# Fitting a nanobody to an OsmC-like protein

How can one binder satisfy greasy side chains, charged groups and exposed backbone all at once? That is the problem posed by this site on an OsmC-like protein from Rathayibacter, where a largely nonpolar helix face lies beside strands bearing glutamates and a tail rich in valine. Every structure and outcome described here is a computational prediction, and none comes from an experiment.

Target sequence: MMQGYVEVSCIVIGAAEESQFDDAICGVATEMSRLEGGLGVAISGSASTRSLVFEIPVDDEDDTNDPLTWALALVRAASHAASLGTPGWPTVRVEEMRRDSVEAPAVV

Starting nanobody (VHH): EVQLVESGGGLVQAGGSLRLFCAASGFSVKYHQMAWLRQAPGKRREWVALIAFLDKTEYADSVKDRFTISRDNAKNTVSLQMNSLKPEDTAIYFCARRMRRRYDLWGQGTQVTVSS

The predicted pose of the binder on its target:
């Protein structure tokens, strides 16, 4: 059984120090956890490239919203929430999105 | 070059404990989902434990409350503390990185043998 997901690839702008990158990605991850409601969003990143990637599960049978548009809105909402009240907070810029699928796990 | 190298396997008596280590290079374990899997003789590889962003952890039912996955970001390692070991825990244990809902990087594995 195939599991659909959207991969949202981002870079973090304005994190001159690695600690600022770490604060940014952890802040976004915290806000994503609150917004996604147990959907199972996975996050990965690289401090050396200032990058982060969201893997957002989607329902292949839901035809009411464009999954790419919905995933982008979710990433933007989490990024915005993480930045509130902090002038100069690093910006998360979306570089690429793609829809993909994998065989549903017998192995997590 | 990205790599995972497991260590800490060995022979232990039932009821005993063992700690496995996974050293990562070429990427930071802090920013990835990392997992332990195992393969017993004649069986398919099975998932054991996962540590995700913000140190969220998940465990297979068969090891829950006996095994603990953790990571040391300063050493760039992932560990599996295995307590109350049983003969059925005998397997080759693999460290893996999870990306794109798949395991895209694997170590060579370390043998754990639990004698009764």
């Amino acid at each position: 059984m195939m599991q659909g997901y959207v991969e949202v690839s981002c870079i973090v702008i304005g994190a001159a120090e690695e600690s600022q990158f770490d604060d940014a990605i952890c802040g976004v991850a915290t806000e994503m956890s609150r917004l996604e409601g147990g959907l199972g969003v996975a996050i990965s990143g690289s401090a050396s490239t200032r990058s982060l990637v969201f893997e957002i599960p989607v329902d292949d049978e839901d035809d009411t919203n464009d999954p790419l548009t919905w995933a982008l809105a979710l990433v933007r909402a989490a990024s915005h929430a993480a930045s509130l009240g902090t002038p100069g907070w690093p910006t998360v810029r979306v570089e690429e999105m793609r829809r993909d699928s994998v065989e549903a796990p017998a192995v997590v | 070059e990205v790599q995972l190298v497991e260590s800490g396997g060995g022979l232990v008596q039932a009821g005993g404990s063992l700690r496995l280590f996974c050293a990562a290079s070429g990427f930071s374990v802090k920013y990835h989902q990392m997992a332990w899997l195992r393969q017993a003789p004649g069986k398919r590889r099975e998932w054991v434990a996962l540590i995700a962003f913000l140190d969220k952890t998940e465990y297979a039912d068969s090891v829950k409350d006996r095994f603990t996955i953790s990571r040391d970001n300063a050493k760039n390692t992932v560990s599996l503390q295995m307590n109350s070991l049983k003969p059925e825990d005998t397997a080759i244990y693999f460290c893996a990185r999870r990306m794109r809902r798949r395991y895209d990087l694997w170590g060579q594995g370390t043998q754990v043998t639990v004698s009764s």

Residues are numbered sequentially along each chain, with no antibody numbering scheme. The binder approaches mainly through three loops, CDR1, CDR2 and CDR3. Every substitution is in the binder, and each variant is made from and compared with the working design, the best one so far.

## The base of CDR3 and the target's helix

What happens if Arg98→Val shortens a side chain near the start of CDR3? The substitution is predicted to be severely damaging. The arginine only grazes the target's Val108, yet with valine no credible complex emerges. So faint a contact does not explain the result.

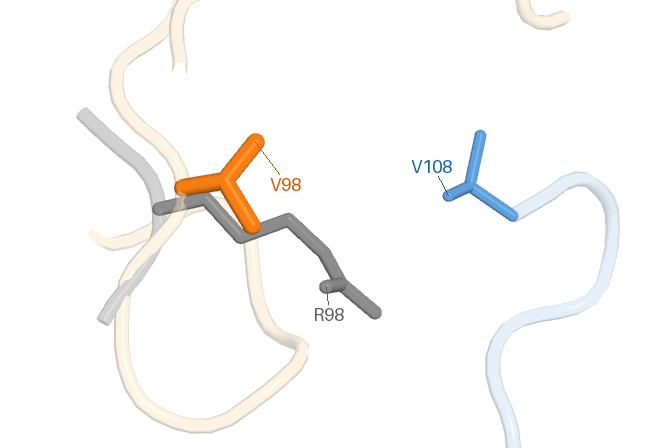
Arg98→Val near the target's Val108, with the old side chain in gray, the new one in orange and target residues in blue. Here and below, any dashes link polar atoms that lie close in one sampled model; the text counts only contacts that most of the models share.

And if Arg98→Val is paired with Phe53→Leu in CDR2? The pair is predicted to be plainly damaging, and the starting sequence remains the working design. Phe53 rests on the target's helical Ile25 and Ala29 and on Ile43 of a strand. Leucine keeps both isoleucines but loses Ala29, while Val98 finds no lasting partner. The binder's Tyr31 gains the target's Ala47, and its His32 hydrogen-bonds to the backbone of the target's Gly45, evidently without making up the difference.

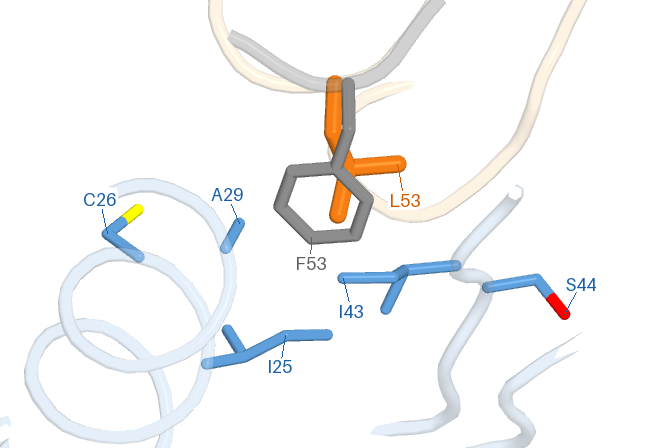
Phe53→Leu among the target's Ile25, Ala29 and Ile43.

How do Tyr31→Pro in CDR1 and Tyr103→Arg in CDR3 fare together? They are predicted to be heavily damaging, leaving no reliable pose. Tyr31 packs against the target's Phe21, Ile25 and Gly45, hydrogen-bonds to Asp22, and pairs backbone to backbone with Gly45. Proline has no aromatic ring, hydroxyl or backbone NH. Tyr103 also gives up its place against the target's Val107, so either change could be responsible.

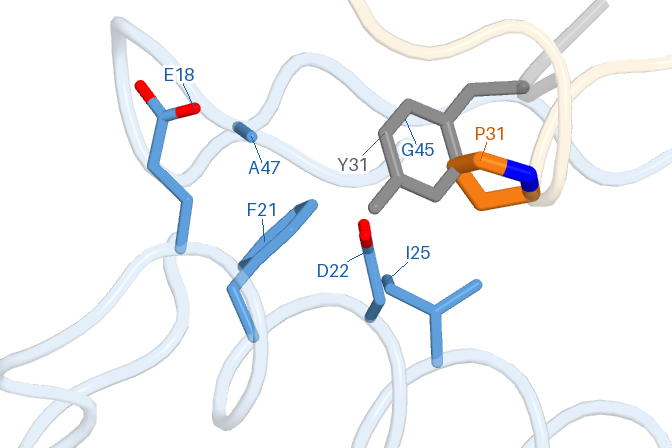
Tyr31→Pro beside the target's Phe21, Asp22, Ile25 and Gly45.

What does a single added hydroxyl do in Phe53→Tyr? It is predicted to be severely damaging, and the binder no longer settles into a convincing position. The phenylalanine's partners on the target, Ile25, Ala29 and Ile43, all have hydrocarbon side chains. A hydroxyl there probably either crowds them or sheds its water without gaining a hydrogen bond.

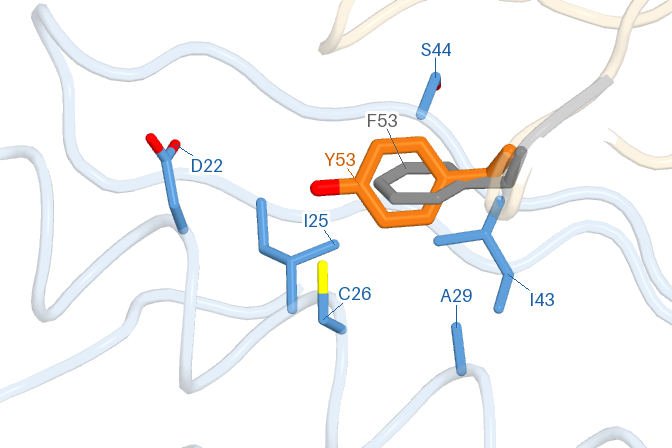
Phe53→Tyr with the target's Ile25, Cys26, Ala29 and Ile43.

## CDR3 along the target's strands

What about Arg101→Lys with Tyr103→Leu, which preserve charge at one position and hydrophobicity at the other? The combination is predicted to be very damaging, with no trustworthy complex. Arg101 lies against the target's Gln3, Tyr5 and Val102 and makes a backbone-mediated hydrogen bond with Glu55, while Tyr103 covers the target's Val107. Both replacements remove a flat group, which may matter for packing, but their effects cannot be separated.

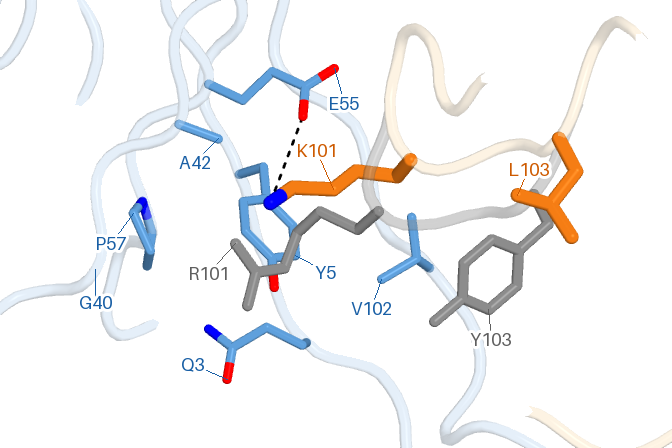
Arg101→Lys and Tyr103→Leu, with target residues including Tyr5, Glu55 and Val102.

Suppose CDR3 takes Arg98→Val, Met99→Arg and Arg101→Gly at once? This variant is predicted to be severely damaging and has no dependable pose. The binder's Arg98 and Met99 only brush the target, the methionine at Ser44 and Glu55. Glycine removes the side chain that lay on the target's Tyr5 and may loosen the loop, though Arg98→Val is already harmful alone.

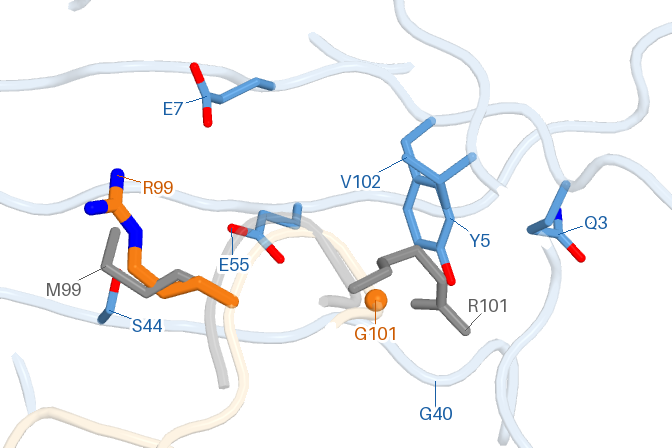
Arg101→Gly and Met99→Arg near the target's Tyr5, Ser44 and Glu55.

What if Arg101→Gly comes with Tyr31→Arg instead? The effect is again predicted to be strongly damaging, and no clear binding mode remains. Arginine could in principle pair with the target's Asp22, but it is a poor stand-in for a ring lying on Phe21 and Ile25. With the side chain at binder position 101 gone too, packing is probably disturbed on both helix and strands.

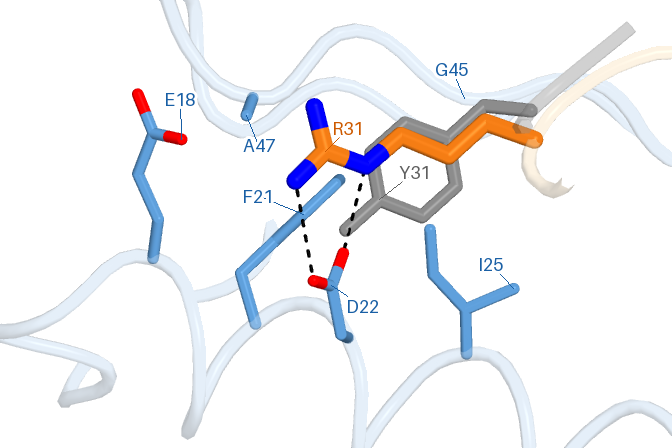
Tyr31→Arg near the target's Phe21, Asp22 and Ile25.

How does Arg100→Ile, trading a charge for a branched hydrocarbon, turn out? It is predicted to be severely damaging, with no credible pose. Arg100 forms a salt bridge with the target's Glu7 and a backbone-mediated hydrogen bond with Glu55, although it also sits near the target's own Arg98. Isoleucine would remove both the attraction and the repulsion, and the outcome suggests that the attraction counts for more.

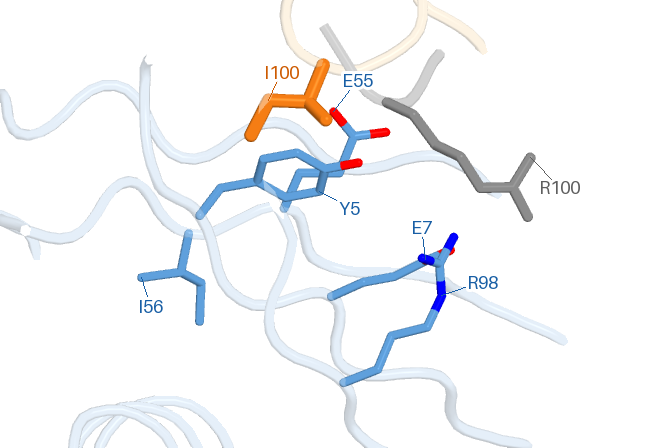
Arg100→Ile, laid onto the working design's pose, with the target's Glu7, Glu55 and Arg98.

What follows from replacing three CDR3 arginines through Arg98→Lys, Arg101→Tyr and Arg102→Thr? The trio is predicted to be highly damaging, and no reliable arrangement is found. Arg101 and Arg102 both lean on the target's Val102, and the binder's Arg98 skims Val108. The loop loses positive charge and changes shape at once, so no single substitution can be blamed.

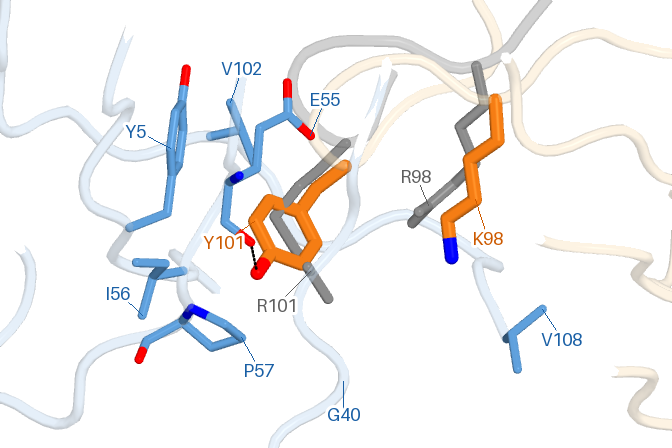
Arg101→Tyr and Arg98→Lys, with the target's Tyr5, Glu55, Val102 and Val108.

## Across helix, strands and tail

What if all three loops change, with Tyr31→Trp, Phe53→Ser and Arg100→Tyr? The variant is predicted to be severely damaging and lacks a convincing pose. Tryptophan cannot supply tyrosine's hydroxyl to the target's Asp22, serine is small and polar for the patch at Ile25 and Ile43, and tyrosine cannot form a salt bridge with Glu7. Any of these might be enough.

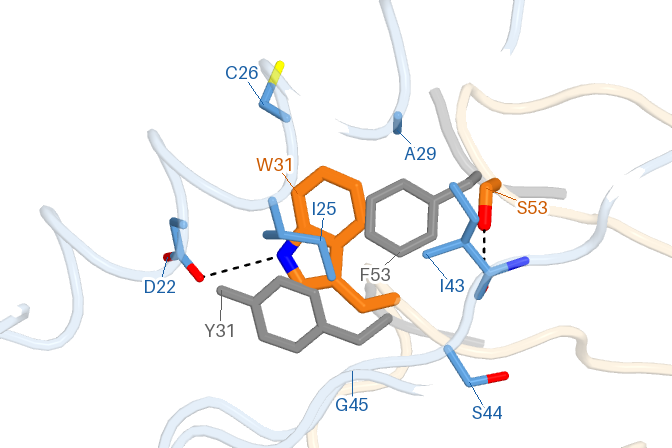
Tyr31→Trp and Phe53→Ser beside the target's Asp22, Ile25, Ile43 and Gly45.

And the combination of Phe53→Ile, Arg98→Val and Arg101→Phe? It is predicted to be clearly advantageous, and all three substitutions enter the working design. Ile53 keeps the target's Ile25 and Ile43 but not Ala29. Val98 now packs on the target's Val107. Phe101 keeps the target's Gln3 and Tyr5, gives up Val102 and the hydrogen bond, and lies against Glu55 and Pro57, a plausible seat for a flat ring. The binder's Tyr31 and Arg100 also gain the target's Ala47 and Tyr5, respectively.

No one substitution can take the credit. Notice, though, that the valine that is damaging alone belongs to an improvement here, so its effect seems to depend on its company.

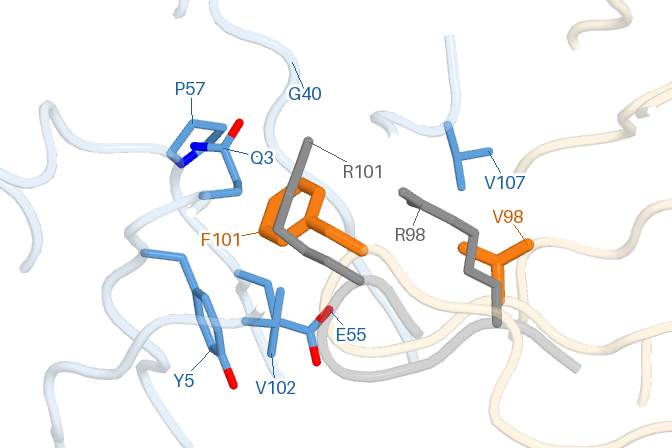
Arg101→Phe and Arg98→Val with the target's Tyr5, Glu55, Pro57 and Val107.

What does Tyr31→Ala do to this new working design? It is predicted to be severely damaging, leaving no dependable complex. Alanine could in principle keep the backbone pairing with the target's Gly45, but it cannot span Phe21, Ile25 and Ala47 or hydrogen-bond to Asp22 through its side chain. As the only change, it points to the tyrosine side chain itself.

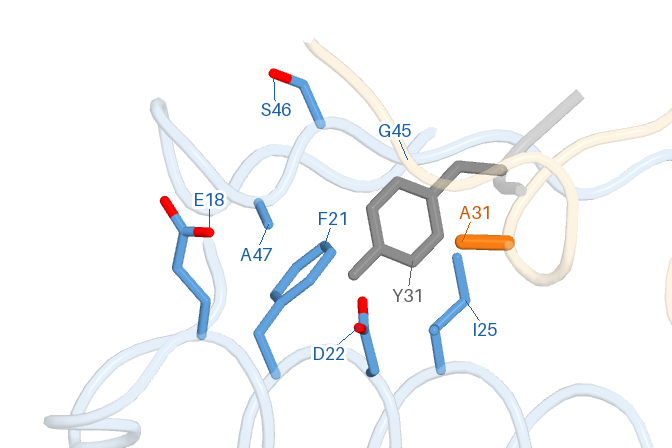
Tyr31→Ala facing the target's Phe21, Asp22, Ile25, Gly45 and Ala47.

How about Glu58→Val, at the end of CDR2? This one is predicted to be tolerated, with essentially no change, and it is not carried forward. The glutamate barely reaches the target's Val108, and valine makes no persistent contact, although the binder's framework Trp47 picks up the target's Val107. The position appears to lie on the fringe of the interface.

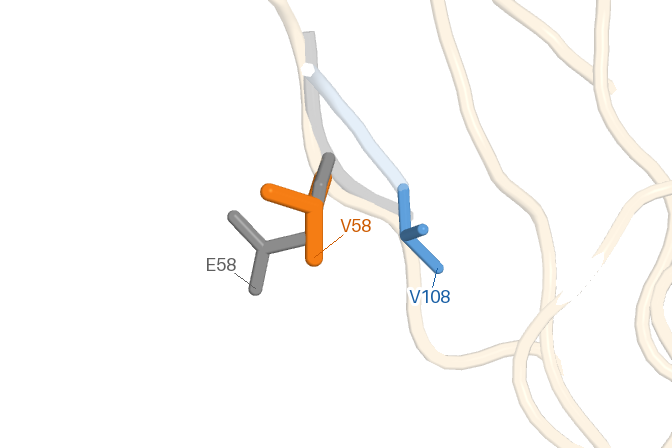
Glu58→Val near the target's Val108.

What comes of making three positions nonpolar with Tyr31→Pro, Arg100→Leu and Arg102→Ile? Together they are predicted to be gravely damaging, and no reliable pose survives. The variant discards the tyrosine at the target's Asp22, the arginine paired with Glu7, and the arginine now resting on Ala104. The first two positions have each suffered from a lone substitution, so little can be learned about the third.

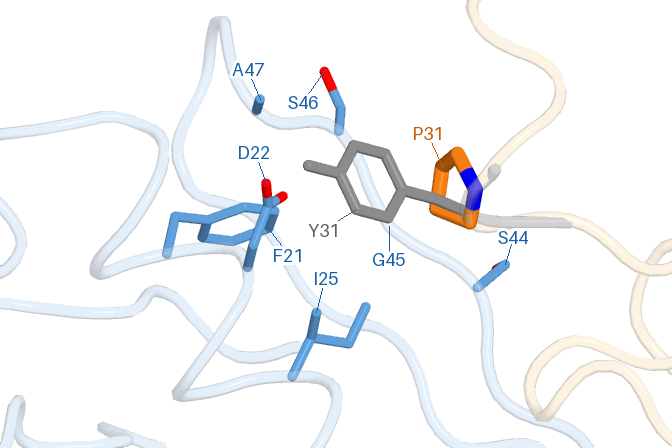
Tyr31→Pro, laid onto the working design's pose, near the target's Phe21, Asp22 and Gly45.

## Around the target's Glu55 and Ile43

What does Met99→Arg do on its own in CDR3? It is predicted to be plainly advantageous and joins the working design. Methionine hardly meets the target's Ser44 and Glu55, whereas arginine forms a salt bridge with Glu55. Matching that negative charge is the likely benefit, even though the binder's Tyr31 loses the target's Ala47. The same substitution appeared earlier in a damaging trio, which shows how a group can hide a useful member.

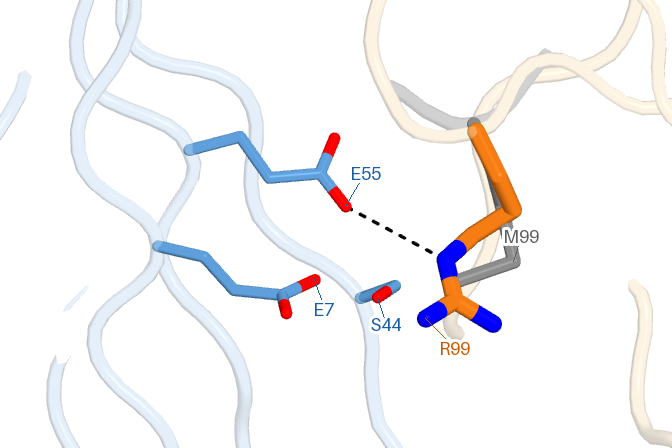
Met99→Arg with the target's Glu7, Ser44 and Glu55.

How does the design respond to His32→Ser in CDR1 with Phe101→Tyr in CDR3? The pair is predicted to be clearly advantageous, and both are kept. His32 rests on the target's Ser44, while serine has no steady partner. Tyr101 retains the target's Tyr5, Glu55 and Pro57 and trades Gln3 for Val108. It also hydrogen-bonds to the backbone of the target's Gly40 and Glu55, and pairs its own backbone with Ala106. Unlike the patch at binder position 53, this site seems to offer a hydroxyl polar partners, although neither substitution is tested alone.

The surroundings shift as well. The binder's Gln33 gains the target's Ala42, its Tyr103 moves from the target's Pro105 to Ala106, and its Trp47 leaves the target's Val108. Arg99 loses its salt bridge with the target's Glu55, so the improvement does not rest on that pairing.

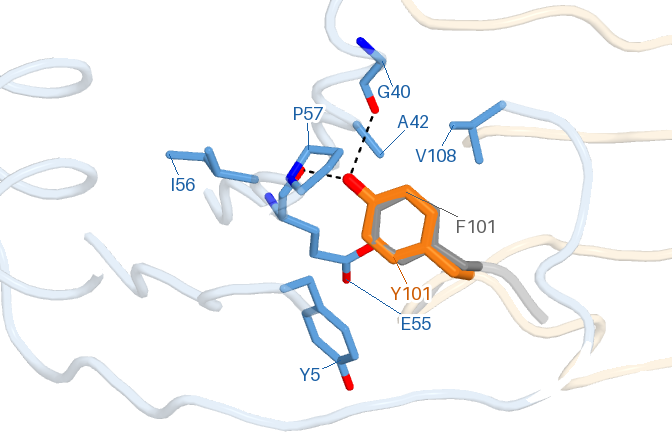
Phe101→Tyr among the target's Tyr5, Gly40, Glu55, Pro57 and Val108.

What happens with Ile53→Thr and Arg100→Trp? This pairing is predicted to be severely damaging, with no credible complex. Threonine keeps isoleucine's branching but brings a hydroxyl to the target's Ile25, Ile43 and Ala29, all of which Ile53 now touches. Tryptophan might lie on the target's Tyr5 as Arg100 does, but offers Glu7 no charge. Either mismatch could account for the result.

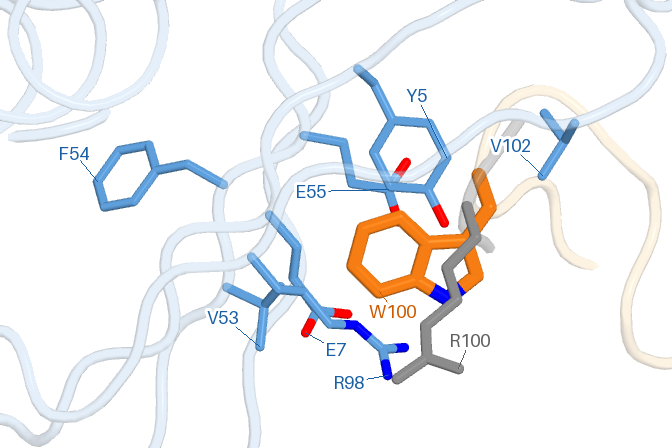
Arg100→Trp near the target's Tyr5, Glu7, Glu55 and Arg98.

And Ile53→Ser by itself? It is predicted to be strongly damaging, so isoleucine stays. Serine hydrogen-bonds to the backbone of the target's Ile43 but gives up the packing on Ile25, Ala29 and Ile43. Elsewhere, the binder's Gln33 loses the target's Ala42 and its Leu50 loses the target's Val108. Its Trp47 slides from the target's Val107 to Val108, and its Tyr31 regains Ala47. A hydrogen bond appears to be poor payment for uncovering a hydrophobic patch.

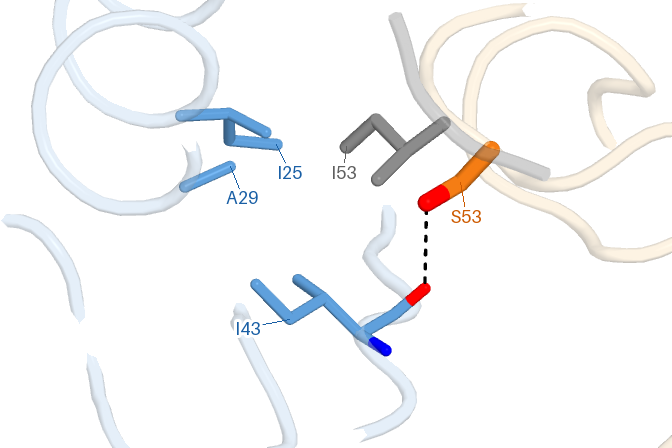
Ile53→Ser with the target's Ile25, Ala29 and Ile43.

## The interface as a whole

The best design carries His32→Ser, Phe53→Ile, Arg98→Val, Met99→Arg and Arg101→Tyr. It is predicted to be far better than the starting nanobody, and its interface is modelled with confidence.

Final sequence: EVQLVESGGGLVQAGGSLRLFCAASGFSVKYSQMAWLRQAPGKRREWVALIAILDKTEYADSVKDRFTISRDNAKNTVSLQMNSLKPEDTAIYFCARVRRYRYDLWGQGTQVTVSS

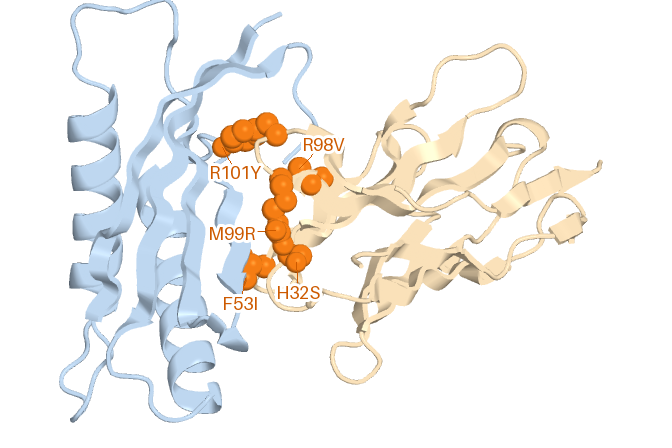
The final complex, with the target in pale blue, the binder in pale orange and the side chains that differ from the start as orange spheres.

So what does this target want? On the helix side, the predictions favor tyrosine at binder position 31, covering the target's Phe21 and Ile25 and hydrogen-bonding to Asp22 and Gly45. They favor a wholly nonpolar side chain at position 53, with isoleucine in the best design. The binder's Lys30 pairs with the target's Asp22, and its Leu54 covers Cys26, Ala29 and Thr30, though neither is varied.

On the strands, they favor arginine at binder position 100 for the target's Glu7, and arginine over methionine at 99, which finally rests on Ser44. With suitable accompanying changes, they favor an aromatic ring at 101, where tyrosine both packs and reaches the target's backbone. The binder's Trp47, Leu50 and Tyr103 provide hydrophobic cover for the target's tail.

The predictions argue against replacing Tyr31, putting a hydroxyl at position 53, or removing the charge at 100. They also caution against assuming that a lightly touching residue such as the binder's Arg98 can be changed freely on its own.